Student: How does a binder grip a glycine-rich loop, where much of the exposed surface is backbone? That is the problem at this site on a metalloprotease.

The target sequence, possibly a single domain, is MIVSVTRSGGFAGLTKQGELDTSSQPDADRLEAAVRELGAKDLGTGRPQPDRYVYRLEVRDAADATAADATHHTVAEQDVDATTAWLLDRILS

The starting minibinder, 89 residues long, is SEELIEEFVNSKHAFEVLKRYYKDVRDQFGEDREIEELIREFKESGDKEVLREGMRRLIEVVLRKASEREKRNFFRRLRRFLRRNRRSQ

Here is the predicted structure of the unmutated complex.
Amino acid sequence: MIVSVTRSGGFAGLTKQGELDTSSQPDADRLEAAVRELGAKDLGTGRPQPDRYVYRLEVRDAADATAADATHHTVAEQDVDATTAWLLDRILS
Amino acid sequence: SEELIEEFVNSKHAFEVLKRYYKDVRDQFGEDREIEELIREFKESGDKEVLREGMRRLIEVVLRKASEREKRNFFRRLRRFLRRNRRSQ
């Protein structure tokens, strides 16, 4: 699967982007499990905060999938758990 | 602007906020040795002129490297910080 992340907000208001093809990774199973877990969680019930990051994720099953077929998630920094933090860091690094 | 920098160095929590701005800038644009040295120097000395120079340098990096949208966002957030952390008269 292809996972794209845009991080926005923060103190400086800068935007960072990253993308990861999980199928090309030695730990593909762990990465894909983290993405499924993110989709199953009730994240984003918290309110956005002025000086914290907001993460937008786009998940596609294959590289040839269109953006219209993608699954989208929005997660505020305060709602990010340890597994999601690891996943986001892996994609944005 | 020097007026904006002066307001910043006299605000509450200025040093902690400078470190947070620099973390974002470093993550986006890479390390800046001069800013890192100024942060280290301020931690040891408490010299307001070091803090002033650190903030000036950080703003210069943003002006040189950030997109126009990012610059607008940066200064909007900085002005918001200054409103919220101004010392009382």

Tutor: Backbone offers hydrogen bonds, while target F11, A12 and L14 offer nonpolar surface, with R7, D51 and Y53 nearby. The binder meets them with helices 2 and 5. All structures and outcomes here are computed, so experiments might disagree. Each step modifies the best design so far, called the parent.

Student: In binder helix 2, D24 hydrogen-bonds to target Y53 and the backbone of F11 and A12. Binder Q28 touches target L14 and bonds to the T15 backbone. Does D24S with Q28I favour or disfavour binding?

Tutor: It is predicted to do neither, so the parent stays. S24 only grazes target A12, L14 and Y53, while I28 rests against L14 and T15. Nonpolar contact may offset the lost hydrogen bonds.

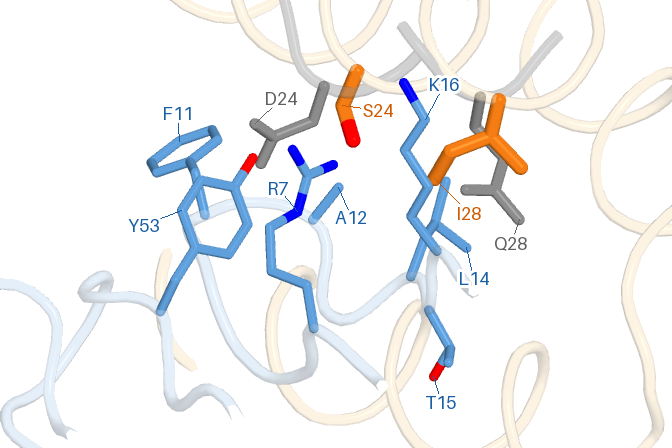
D24S and Q28I, with old side chains gray, new ones orange, and target residues including F11, A12, L14, T15 and Y53 blue. The close-ups each come from a single predicted structure, whose polar contacts are dashed; only those that persist from model to model count as bonds in the text.

Student: If the same two residues instead undergo D24F and Q28L, which way does binding move?

Tutor: Far downward, in the prediction, and the variant finds no reliable placement. A phenyl ring probably fits poorly where aspartate meets the target backbone, though Q28L may contribute.

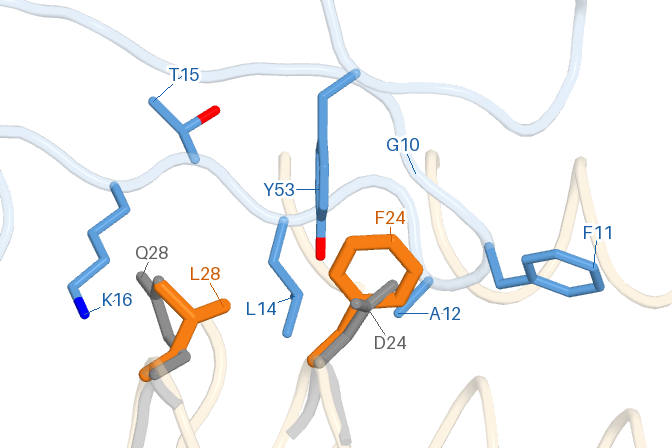
D24F and Q28L laid onto the parent's pose, near target F11, A12, L14, T15 and Y53.

Student: Also in helix 2, V17 touches target F11, and Y21 touches F11 and A12. With V17A and Y21F, does the binder hold on any differently?

Tutor: Yes, it is predicted to hold on better, and this becomes the parent. Both positions keep their partners. Elsewhere, binder N73 gains a hydrogen bond to the target G13 backbone, and binder R77 gains contact with A12. Trimming these side chains may let the loop settle more snugly, but neither substitution can take sole credit.

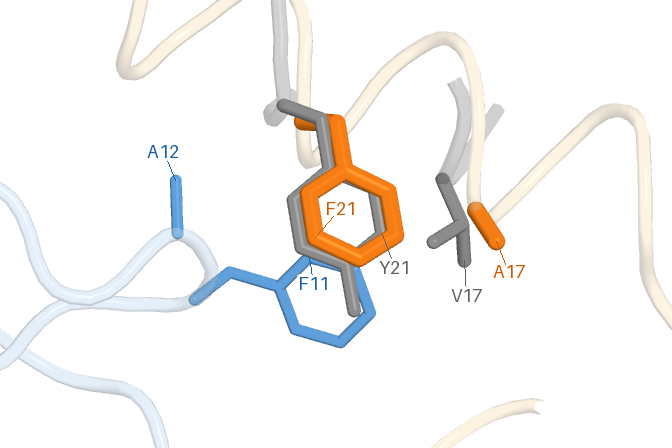
V17A and Y21F beside target F11 and A12.

Student: Binder F21 now lies against target F11 and A12, whose backbone D24 bonds to. Is F21W with D24F worth synthesizing for tighter binding?

Tutor: No, its predicted binding is far worse, with no dependable bound arrangement. Two enlarged side chains probably crowd the same short stretch of loop.

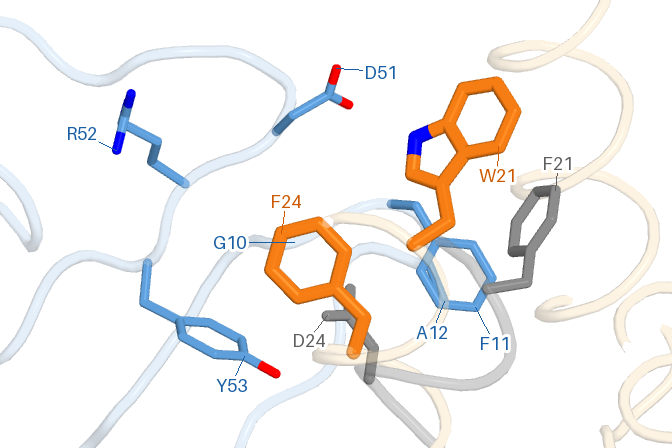
F21W and D24F with target G10, F11, A12 and Y53.

Student: In binder helix 5, E70 leans on target L14. Does E70Q favour binding?

Tutor: It disfavours binding in the model and is dropped. Q70 keeps the L14 contact and adds a hydrogen bond to the target T15 backbone, so the contacts do not explain the loss.

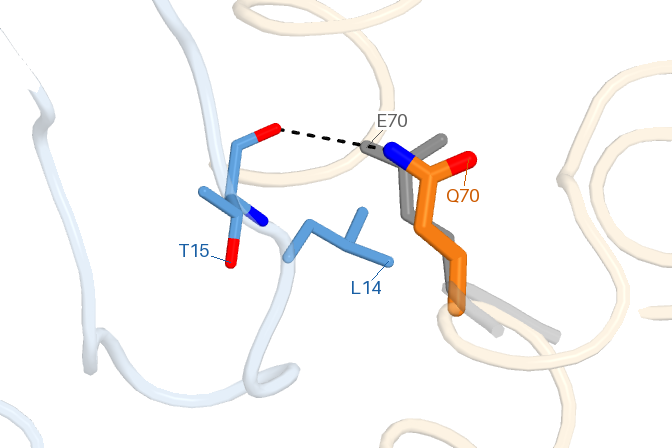
E70Q beside target L14 and T15.

Student: Next to the loop-bonding D24, binder V25 just brushes target L14. Suppose the parent acquires D24P and V25E. Where does binding go?

Tutor: Steeply down, by prediction, and no clear complex emerges. Proline cannot make aspartate's side-chain hydrogen bonds and may distort helix 2, while glutamate would bring charge near a leucine. Either could be responsible.

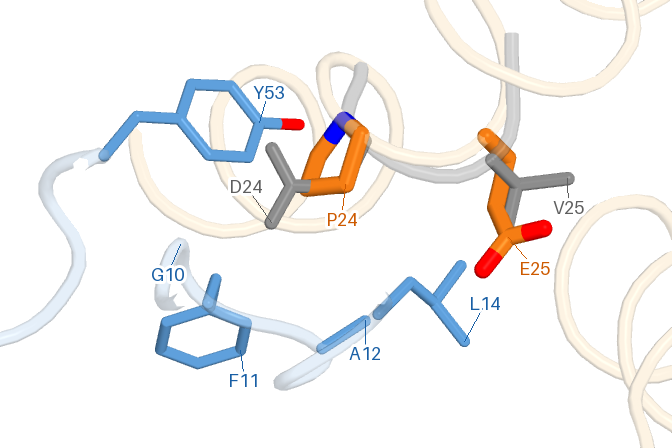
D24P and V25E near target F11, A12, L14 and Y53.

Student: In helix 5, F74 touches target A12, and R80 forms a salt bridge with target D51. Do F74Y and R80Y change the hold?

Tutor: Yes, the modelled hold weakens. Y74 still touches A12, but Y80 has no lasting partner on the target. Losing the salt bridge is a plausible cause, although the added hydroxyl at 74 may also cost something.

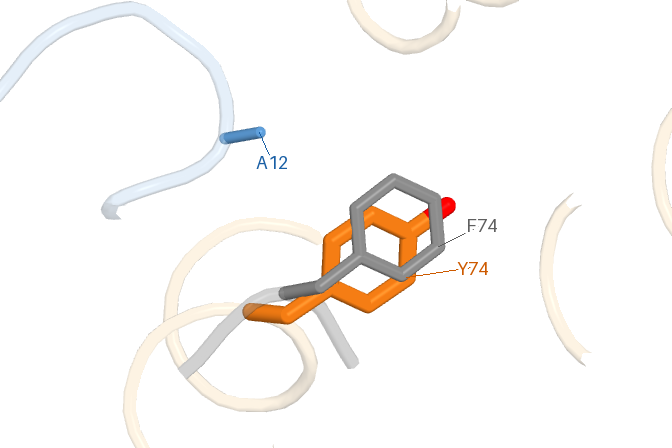
F74Y beside target A12.

Student: Binder F29, in helix 2, lightly touches target L14. Is F29L worth making together with F74Y, at that A12 contact?

Tutor: No, it is expected to bind far worse, and its position on the target is uncertain. Both variants carrying F74Y lose ground, which suggests that a hydroxyl is unwelcome at this nonpolar contact, but neither isolates it.

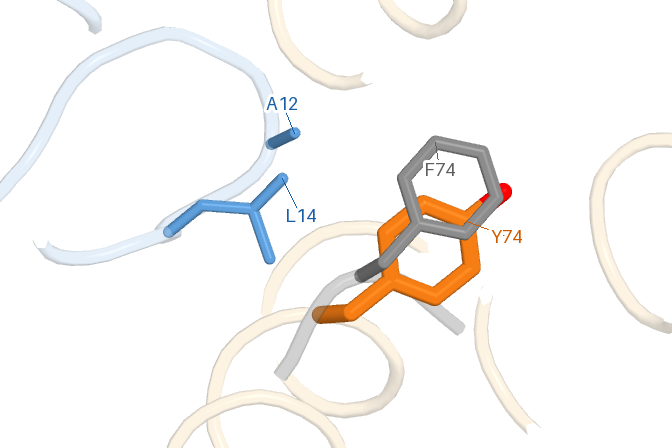
F74Y with target A12 and L14.

Student: Take D24W alone, replacing the binder aspartate that bonds to target F11, A12 and Y53. Is that favourable or unfavourable?

Tutor: Strongly unfavourable for predicted binding, with no trustworthy pose. Here position 24 alone is responsible. Since serine is tolerated alongside Q28I, excess bulk seems a better explanation than lost hydrogen bonds by themselves.

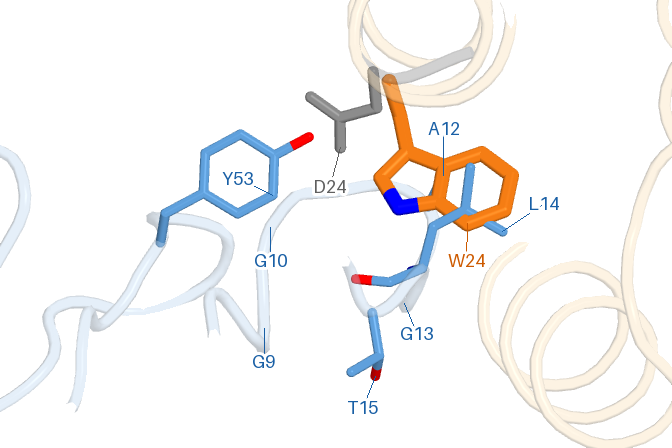
D24W laid onto the parent's pose, among target G10, A12, G13, L14 and Y53.

Student: Binder A17 touches target F11. In helix 5, R77 bonds to the target G10 backbone and lies against A12 and G13. Which direction do A17Q and R77Y take binding?

Tutor: Sharply downward, the prediction says, leaving no contacts to trust. A rigid tyrosine probably cannot copy arginine's flexible reach to the backbone, and glutamine may crowd target F11.

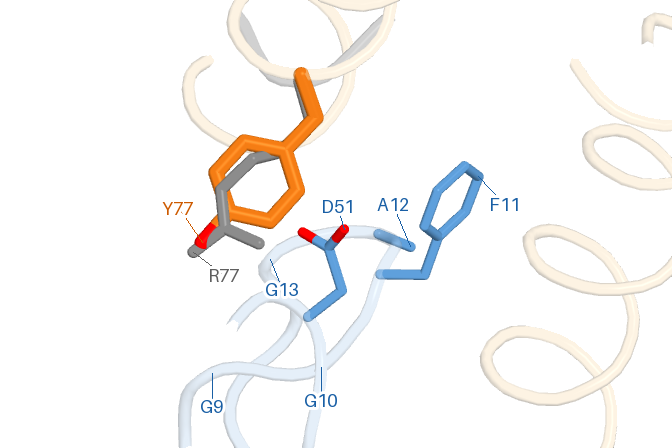
R77Y laid onto the parent's pose, near target G10, A12, G13 and D51.

Student: In this parent, Q28 bonds to target R7 and the T15 backbone, and touches L14 and K16. If Q28F comes with R77L, at the G10 contact, does the grip differ?

Tutor: Yes, much of the predicted grip is lost, and the binder has no settled position. Both substitutions remove side-chain hydrogen bonding, which could leave polar target groups covered but unpartnered.

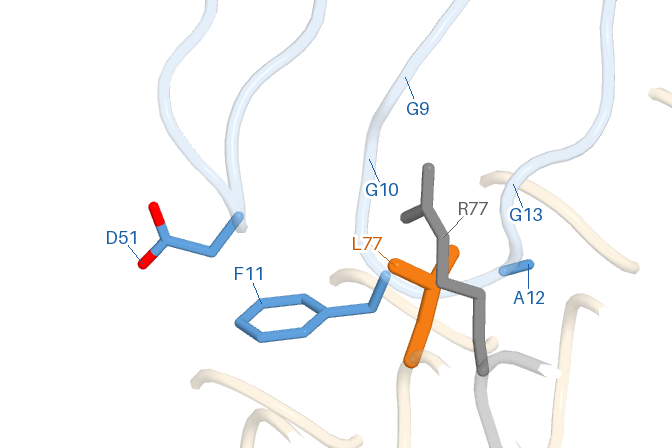
R77L, from the variant with Q28F, near target G10, A12, G13 and D51.

Student: Binder R20, in helix 2, touches target F11 and pairs with D51. Is R20V with that same R77L worth synthesizing?

Tutor: No, computed binding is far worse, again without a reliable complex. Removing two positive charges near the acidic target D51 may hurt, as may losing the bond to G10.

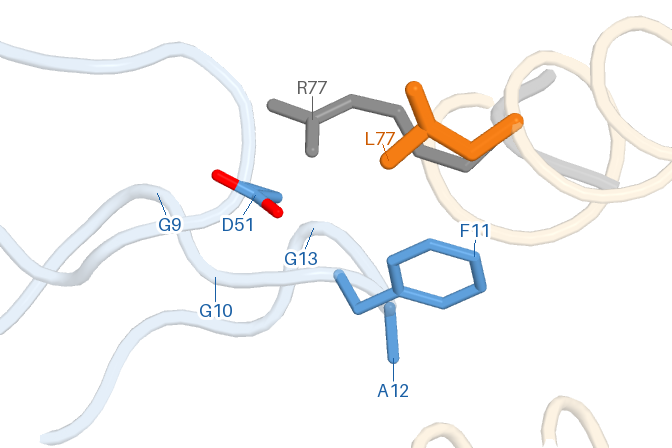
R77L, from the variant with R20V, near target G10, F11, A12 and D51.

Student: Back at binder E70, against target L14, does E70P favour or disfavour binding?

Tutor: It greatly disfavours predicted binding, and no convincing placement remains. Proline lacks a backbone amide hydrogen and restricts the chain, so it may disturb this part of helix 5.

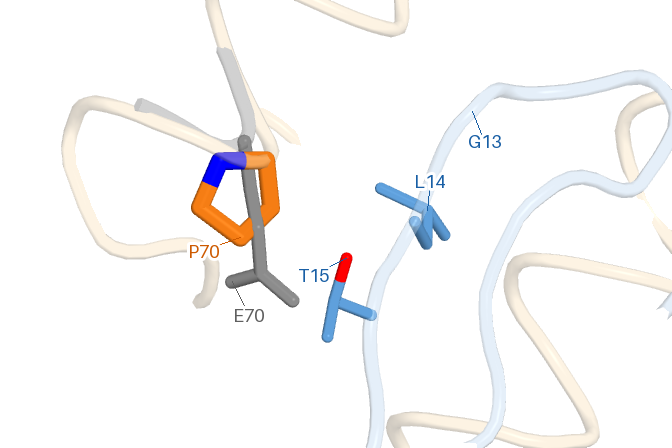
E70P laid onto the parent's pose, beside target G13, L14 and T15.

Student: Binder A17 still touches target F11, and Q28 meets target R7, L14, T15 and K16. With A17G and Q28N, where does binding move?

Tutor: Upward, in the prediction, making this the parent. G17 scarcely reaches F11, while N28 keeps the R7 bond and L14 contact. Binder R20 gains a hydrogen bond to the target D51 backbone, and binder D27 gains one to target Y53 while losing a backbone bond with K16. Shorter side chains may let helix 2 reseat, though their separate effects are unknown.

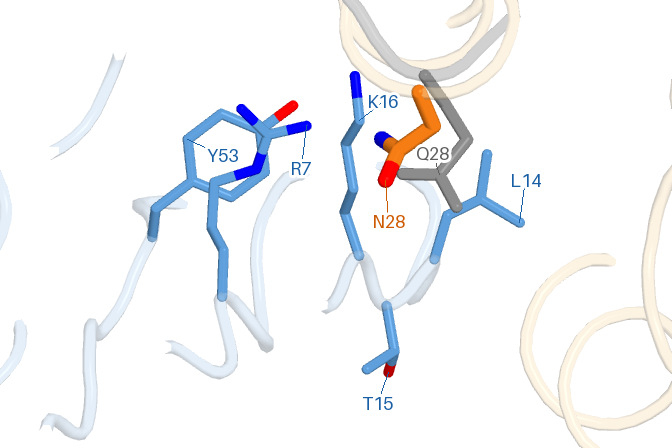
Q28N among target R7, L14, T15, K16 and Y53.

Student: Binder E70 now touches target L14 and bonds to the T15 backbone. Does E70N hold on any differently?

Tutor: Yes, it is modelled to hold on better and is carried forward. N70 keeps both interactions, and binder R77 gains a salt bridge with target D51. Binder R20 loses its bond to the D51 backbone, and F29 its contact with target L14. Since glutamine fares worse in an earlier parent, asparagine's shorter reach probably matters more than removing the charge.

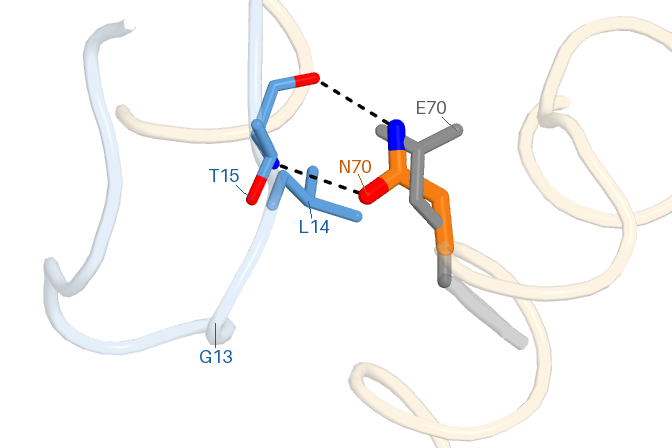
E70N beside target G13, L14 and T15.

Student: Binder K23, in helix 2, skims target Y53. R77 now bonds to the target G10 and F11 backbone, touches A12 and G13, and pairs with D51. Is K23F with R77S worth making?

Tutor: No, predicted binding is far worse. F23 makes no steady contact, and S77 reaches only target A12, touching it and bonding to its backbone. Binder D24 loses packing against target F11 and Y53. New salt bridges, from binder D27 to target R7 and binder R84 to target D51, do not compensate. Serine is probably too short to span the loop and D51, although K23F may share the blame.

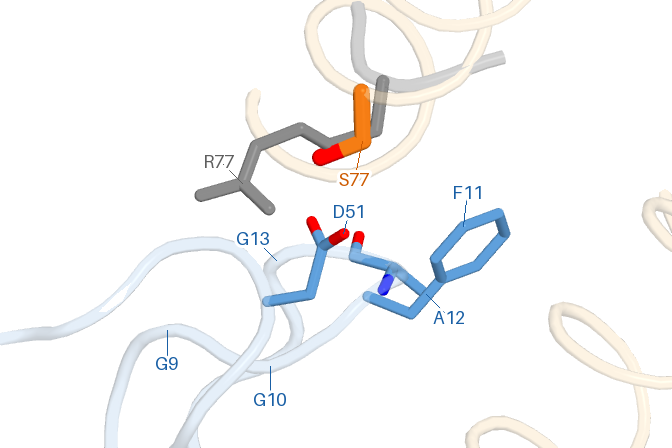
R77S near target G10, F11, A12, G13 and D51.

Student: Which design ranks highest overall?

Tutor: The one carrying V17G, Y21F, Q28N and E70N relative to the start, which it is predicted to outperform by far.

Its sequence is SEELIEEFVNSKHAFEGLKRFYKDVRDNFGEDREIEELIREFKESGDKEVLREGMRRLIEVVLRKASERNKRNFFRRLRRFLRRNRRSQ

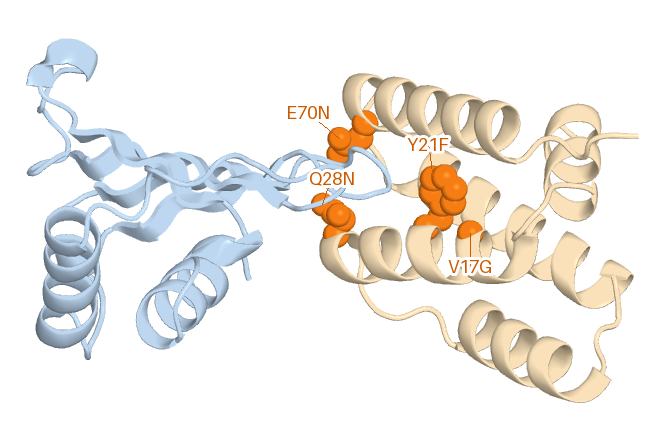
The final complex, with the target pale blue, the binder pale orange, and side chains that differ from the start as orange spheres.

Student: So what does this target want from a binder?

Tutor: The predictions favour polar side chains that reach the loop backbone, surrounded by nonpolar packing. Binder D24 and R77 supply the central hydrogen bonds, helped by N73 at target G13 and D27 at target Y53. Binder R77 and R80 answer the charge of target D51, while binder R20, F21, F74 and F81 cover target F11 and A12. They also favour a small residue at binder position 17, and asparagines at 28 and 70 against target L14.

They disfavour bulk at 24 and proline or glutamine at 70. On the less direct evidence of paired substitutions, they also disfavour proline at 24, tyrosine at 74, and giving up the arginines near target D51, especially R77.